Scientist: A histidine on a target helix sits among several antibody side chains at this site. The target is a RapZ C-terminal domain-containing protein from Nocardiopsis: MNTLPEDLSGLTDRGAIKVLITSFGALHQDPPSGDAITVDLTKALHNPHTDPKMRTLTGLDHAVRRHMETTPGSRAVVERTVDRVLAAMAYHDGHGELTEVHVYCQGGRHRSVWVAEETAAHLRALGIGVEVEHRHIFRGVVQP

The starting antibody Fv is: VH: QITLKESGPTLVKPTQTLTLTCTVSGFSLADYHMHWIRQPPGKALEWLGVITRFGHKNYNAAFMSRLTITKDNSKNQVVLTMNNMDPVDTATYYCARYDSDIQYLDYWGQGTLVTVSS VL: DIQMTQSPSSLSASVGDRVTITCKASQDISNYFAWYQQKPGKAPKLLIYDGSNRYTGVPDRFSGSGYGTDFTFTISSLQPEDIATYFCQQAYSPPLTFGQGTKLEIK

A model of the two together, with the target as the first chain:
């Protein structure tokens, strides 16, 4: 069953932002405010930070992106997030509102960054205007 | 080796339904978005639509009332269906792969010419 | 829809010449823009994406520049194998739209 049974034509333009995706790290104790679709990755995806090659990289780096594509569950998380966004857009667009998505993992540098970027790329491939903010991508690692 | 190949009828009569199949190899349709594009003789390429890796669709509004794109990942096939064909729909039809890392069409099929005439 | 106006529509040049093709968008499209090559009877090939990035395996003689509305494609030293039609594409907003193409021939 389609989340949105018809095409989104007429709702799309990269200059007409309809979706705002914010990635963040739970350990920084600085979450974005406001009502949003929340994507909790803290228990859902293997943390690439435990791989020594990945510790200094972010979810924007090609090596992390390749790692995330092969991580079990990563594809399903992106697919589910896209479906949730498309369902919410039908409501929010009718009310002149942005659809907001908050994606988080512990550190906010790898998993949440990658999921946010892949979700945005998928929505943009459908022609949907999406803005992405990576709240904690450049912060240092926080010990739990 | 990545390949894309369009197949189907080369001659269609007005009002008939066109069905074209894009058969791919060297990659999984579960991992890539697929586009259909056509080129009428002597004119620019026209984008028809996309089916995403997860099966979501976006169609060019000019065609969306008569256009359907579907896929079968297990058969490596993407199918274009266009109803109520008209002589102005005579064109070469292409399928193309969208690479989400670079966000552009990196591989195209060779195309198939479809002529619509009585 | 975003219109892409490409010029010239055809071009003849000698081997070794510098070749320039331009494409103009009807609105600001940032750098969401690509150049393709299509040889007769062959599939189109991606050459340049994001306005200026060379796709994998594309020779250094091919380059692209531009931002906003005006984009330029350059072959620094034309080779015999470069006979093809070249076309631009905007990737800013659906429907994706293309220039009409430039047919490049060798004198």

Colleague: That histidine is H122. Numbering is sequential along each chain; binder residues carry VH or VL, and all others are the target's. Every structure and binding effect we discuss is predicted by computation, not measured.

Scientist: VH F54, in CDR-H2, lies against R75, V78, E79 and H122. What does VH F54→K do?

Colleague: The candidate ranks far lower, with no reliable pose. A flexible, charged lysine probably cannot replace the ring's packing against these helices.

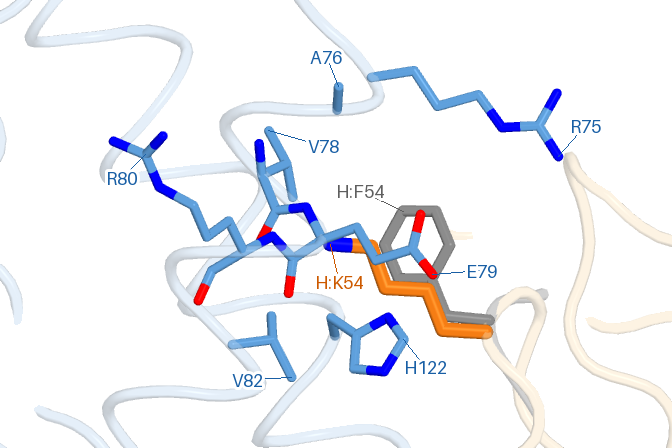
VH F54→K, overlaid on the earlier pose near R75, V78, E79 and H122, with the old side chain gray, the new orange and target residues blue. Throughout, dashed lines are the polar contacts of just the one model drawn; the text counts only contacts that most of the models share.

Scientist: And VH D101→T? This CDR-H3 aspartate forms a salt bridge with R65 but lies near the negative E118.

Colleague: The modelled interaction gets weaker. The binder sits differently, with the threonine making a backbone hydrogen bond to R75. The salt bridge seems to outweigh any repulsion.

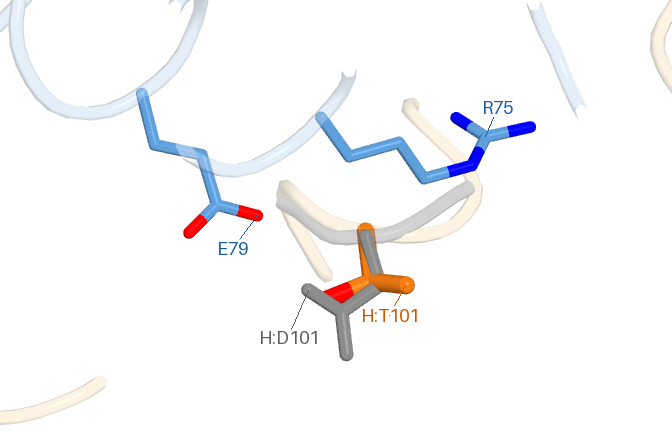
VH D101→T near R75 and E79, with the old binder overlaid on the new pose.

Scientist: In CDR-L3, VL S93 rests against D13. How does VL S93→K fare?

Colleague: It ranks higher and becomes the baseline. Lysine still rests against D13. No salt bridge appears, though a positive charge near that aspartate may help.

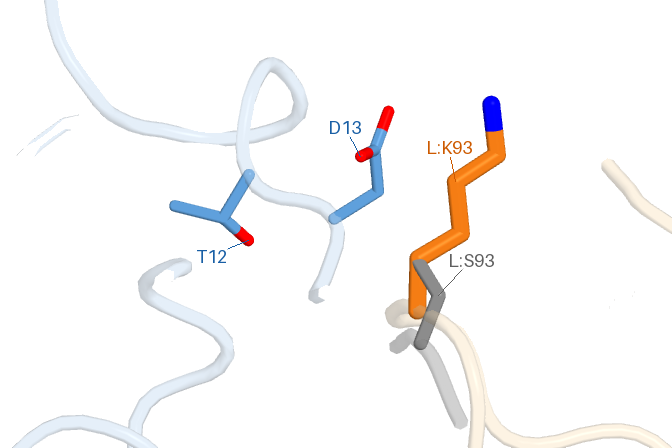
VL S93→K beside T12 and D13.

Scientist: Its neighbour VL P94 contacts G127. What about VL P94→F?

Colleague: The ranking is essentially unchanged, so proline stays. The ring reaches L126 as well as G127, without evident benefit.

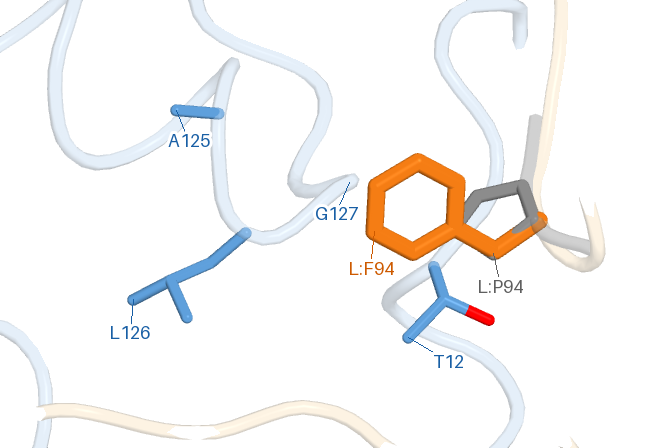
VL P94→F with T12, L126 and G127.

Scientist: VH V50, in CDR-H2, only grazes A125. What happens with VH V50→W?

Colleague: The modelled interaction gets much weaker, and no dependable pose emerges. There is probably too little room for tryptophan.

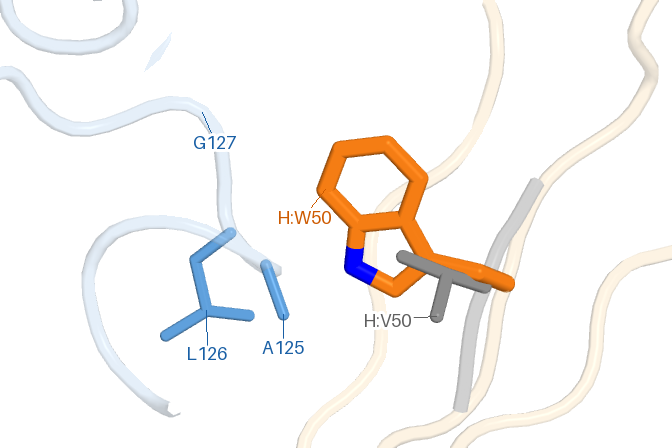
VH V50→W near A125, L126 and G127.

Scientist: VH T52, in the same loop, hydrogen-bonds to H122 and nestles against it and L126. How about VH T52→S?

Colleague: That ranks far lower, leaving the pose uncertain. Serine keeps a hydroxyl but lacks threonine's methyl, which may supply packing and orient the hydrogen bond.

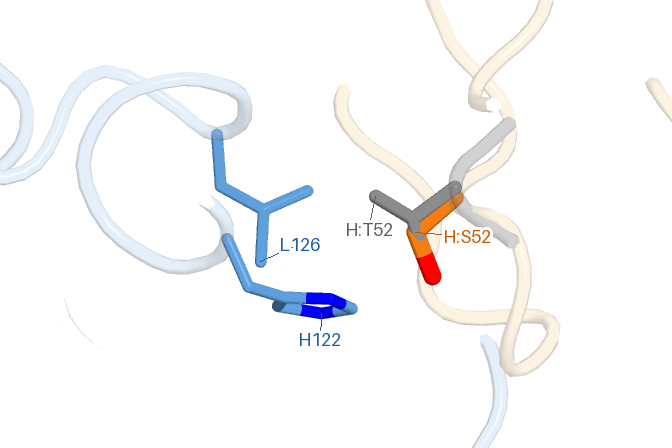
VH T52→S beside H122 and L126.

Scientist: And VH T52→L, at that same contact with H122 and L126?

Colleague: This candidate also ranks far lower, and cannot be placed with confidence. Leucine has no hydroxyl and branches farther out, so both chemistry and shape may be unsuitable.

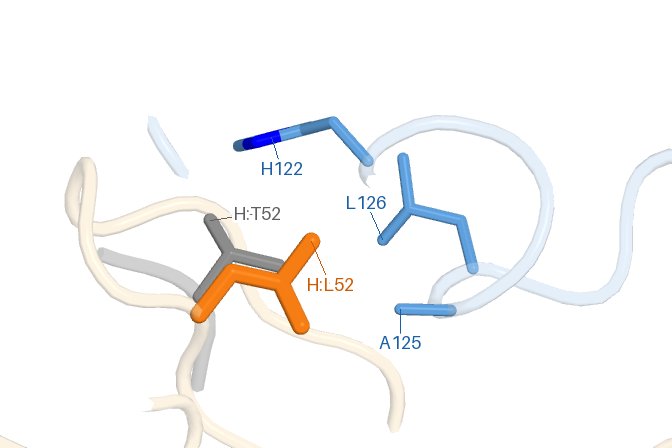
VH T52→L with H122, A125 and L126.

Scientist: In the current baseline, VH F54 touches V78, E79 and H122. What does VH F54→W give?

Colleague: A much weaker modelled interaction, without a trustworthy pose. Being aromatic is apparently insufficient; the larger ring may not fit.

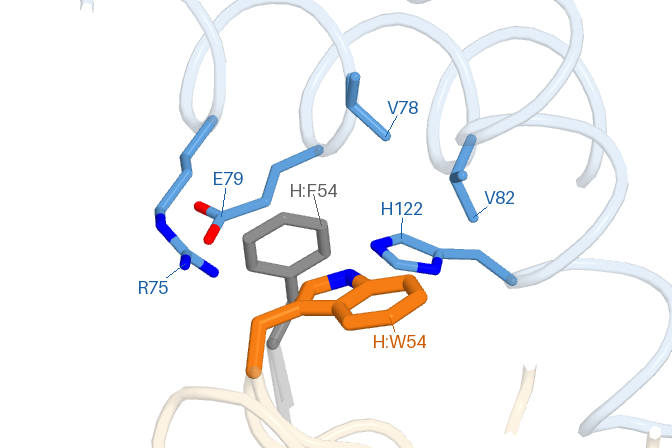
VH F54→W among V78, E79, V82 and H122.

Scientist: What if VH F54→L replaces the ring against those three residues?

Colleague: It ranks far lower, and its placement is unresolved. Leucine is hydrophobic but smaller and not flat, suggesting that this surface favors phenylalanine's particular shape.

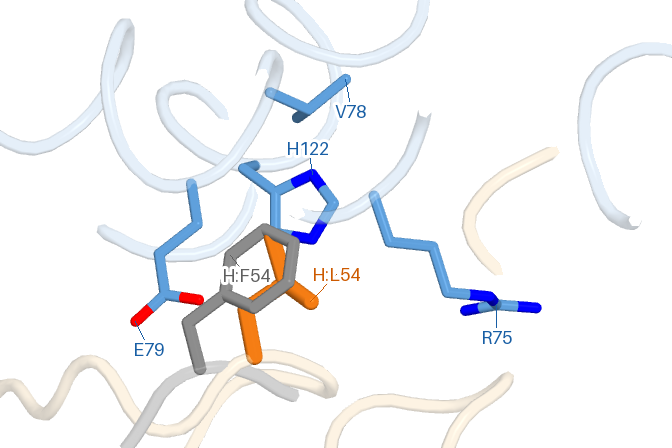
VH F54→L among R75, V78, E79 and H122.

Scientist: Back at the threonine touching H122 and L126, how does VH T52→R do?

Colleague: The modelled interaction gets far weaker. No convincing pose results, plausibly because a long, charged side chain cannot occupy a compact, partly hydrophobic spot.

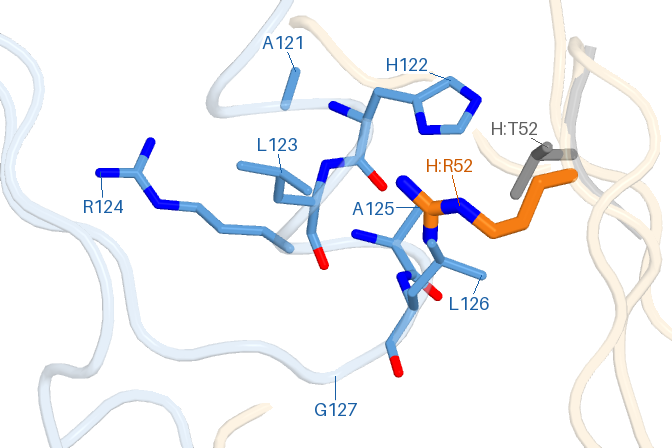
VH T52→R, overlaid on the earlier pose near H122, A125 and L126.

Scientist: And VH T52→I, replacing the hydroxyl that bonds to H122?

Colleague: It ranks lower, though less drastically than the other changes here. In a different pose, isoleucine contacts L86 and L126 but leaves H122. Branching at the first side-chain carbon, as in threonine, may preserve some packing.

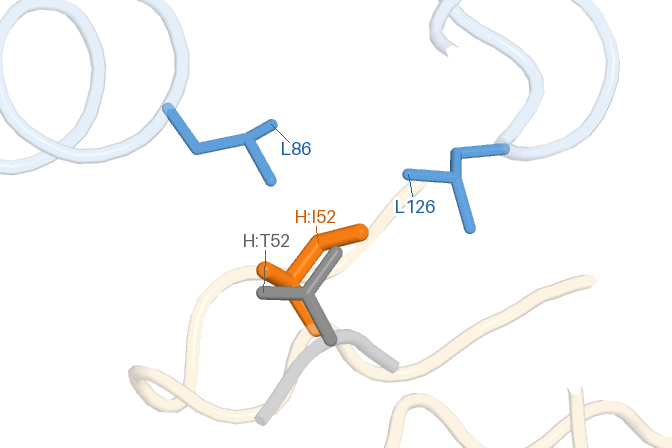
VH T52→I near L86 and L126, with the old binder overlaid on the new pose.

Scientist: Next door, VH R53 leans on H122, close to the similarly charged R75. What about VH R53→W?

Colleague: The modelled interaction gets weaker, so the baseline still carries only VL S93→K. Tryptophan lies against R75 and V78, while VH H56 loses its packing on H122. That disturbance, or removing a positive charge near E69 and E118, may be the cost.

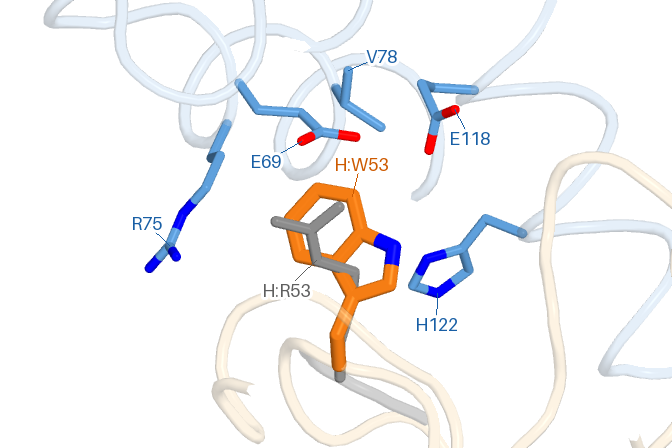
VH R53→W with E69, R75, V78, E118 and H122.

Scientist: VL Y92, in CDR-L3, touches D13 and G15, and its backbone hydrogen-bonds to that of R14. What does VL Y92→K do?

Colleague: This candidate ranks far higher and becomes the baseline. Lysine keeps the D13 packing and the backbone bond, and adds a salt bridge with D13. The charge pairing likely outweighs losing both the G15 contact and VL A91's backbone hydrogen bond to R14.

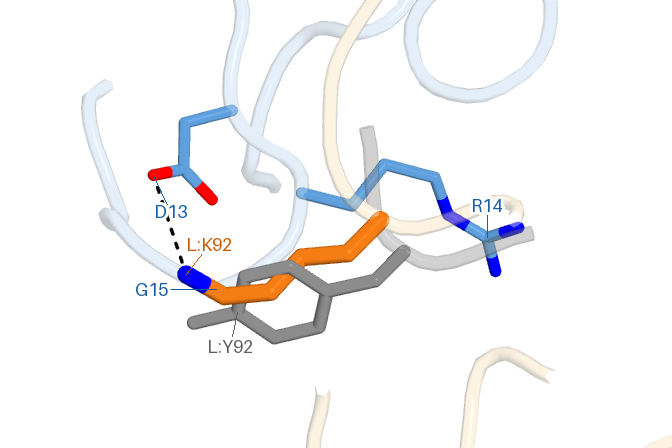
VL Y92→K beside D13, R14 and G15.

Scientist: VL Y32, in CDR-L1, lies against R14. How does VL Y32→R compare?

Colleague: It ranks far lower. The pose shifts, and the new arginine finds no stable target contact. VH R53 leaves H122, and VH K57 loses its backbone bond with N2 and packing on T3. VH K57 gains a salt bridge with E6, and VH N58 gains packing on L126, but these do not compensate. Losing the ring against R14 probably matters, perhaps compounded by charge repulsion.

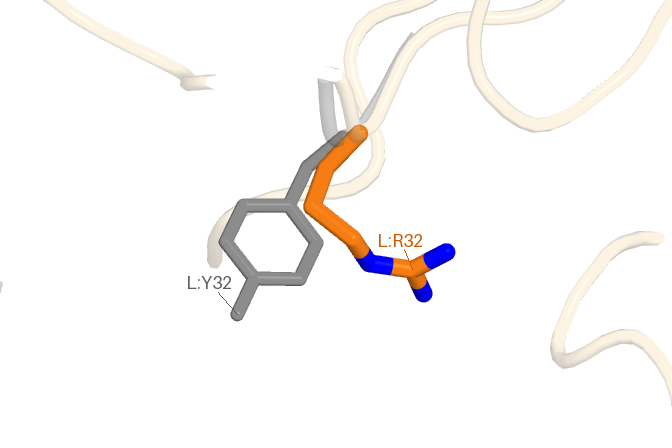
VL Y32→R, with the old binder overlaid on the new pose and no target residue near enough to draw.

Scientist: And VL Y32→Q, putting a neutral amide where that ring meets R14?

Colleague: The modelled interaction gets much weaker. Glutamine hardly reaches R14, VL K92 loses its salt bridge with D13, and VH K57 loses its T3 packing and backbone bond with L4. Since no charge is added, the missing ring is the likelier common cause; it may steady this target loop.

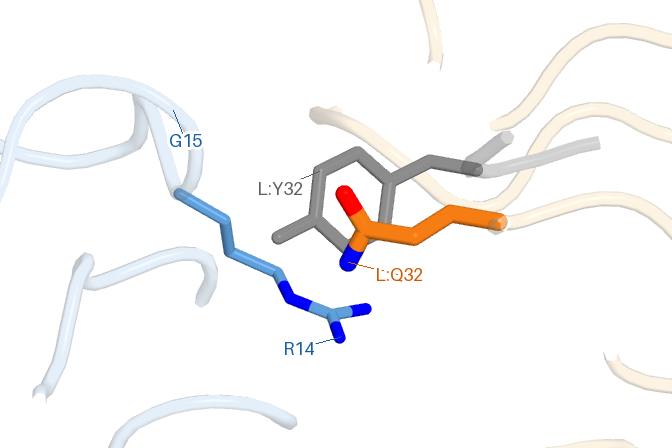
VL Y32→Q near R14 and G15.

Scientist: Which candidate is best overall?

Colleague: The one combining VL Y92→K and VL S93→K, which ranks far higher than the start and has a confidently predicted interface: VH: QITLKESGPTLVKPTQTLTLTCTVSGFSLADYHMHWIRQPPGKALEWLGVITRFGHKNYNAAFMSRLTITKDNSKNQVVLTMNNMDPVDTATYYCARYDSDIQYLDYWGQGTLVTVSS VL: DIQMTQSPSSLSASVGDRVTITCKASQDISNYFAWYQQKPGKAPKLLIYDGSNRYTGVPDRFSGSGYGTDFTFTISSLQPEDIATYFCQQAKKPPLTFGQGTKLEIK

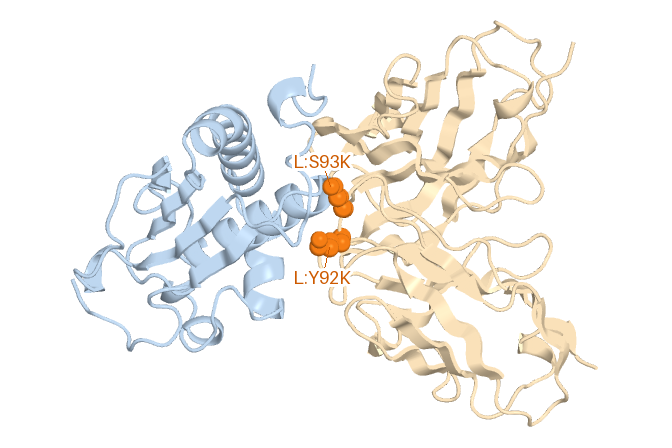
The whole final complex, target pale blue and binder pale orange, with the side chains from VL Y92→K and VL S93→K as orange spheres.

Scientist: So what does this target want from a binder?

Colleague: On the helices around H122, the predictions favor closely fitted shapes: threonine's small, branched, hydroxyl-bearing side chain at VH 52 and phenylalanine's ring at VH 54. They also favor complementary charges, with VH D101 pairing with R65, and VH R53 with E69 and E118 in the final model. On the loop bearing D13 and R14, they favor lysines at VL 92 and VL 93 beside the aspartate, and tyrosine at VL 32 against the arginine.

They argue against resizing VH T52 or VH F54, putting tryptophan's bulk at VH 50, removing those paired charges, or trading the VL Y32 ring for a flexible polar side chain. Extra contact alone, as with phenylalanine at VL 94, brings no predicted gain.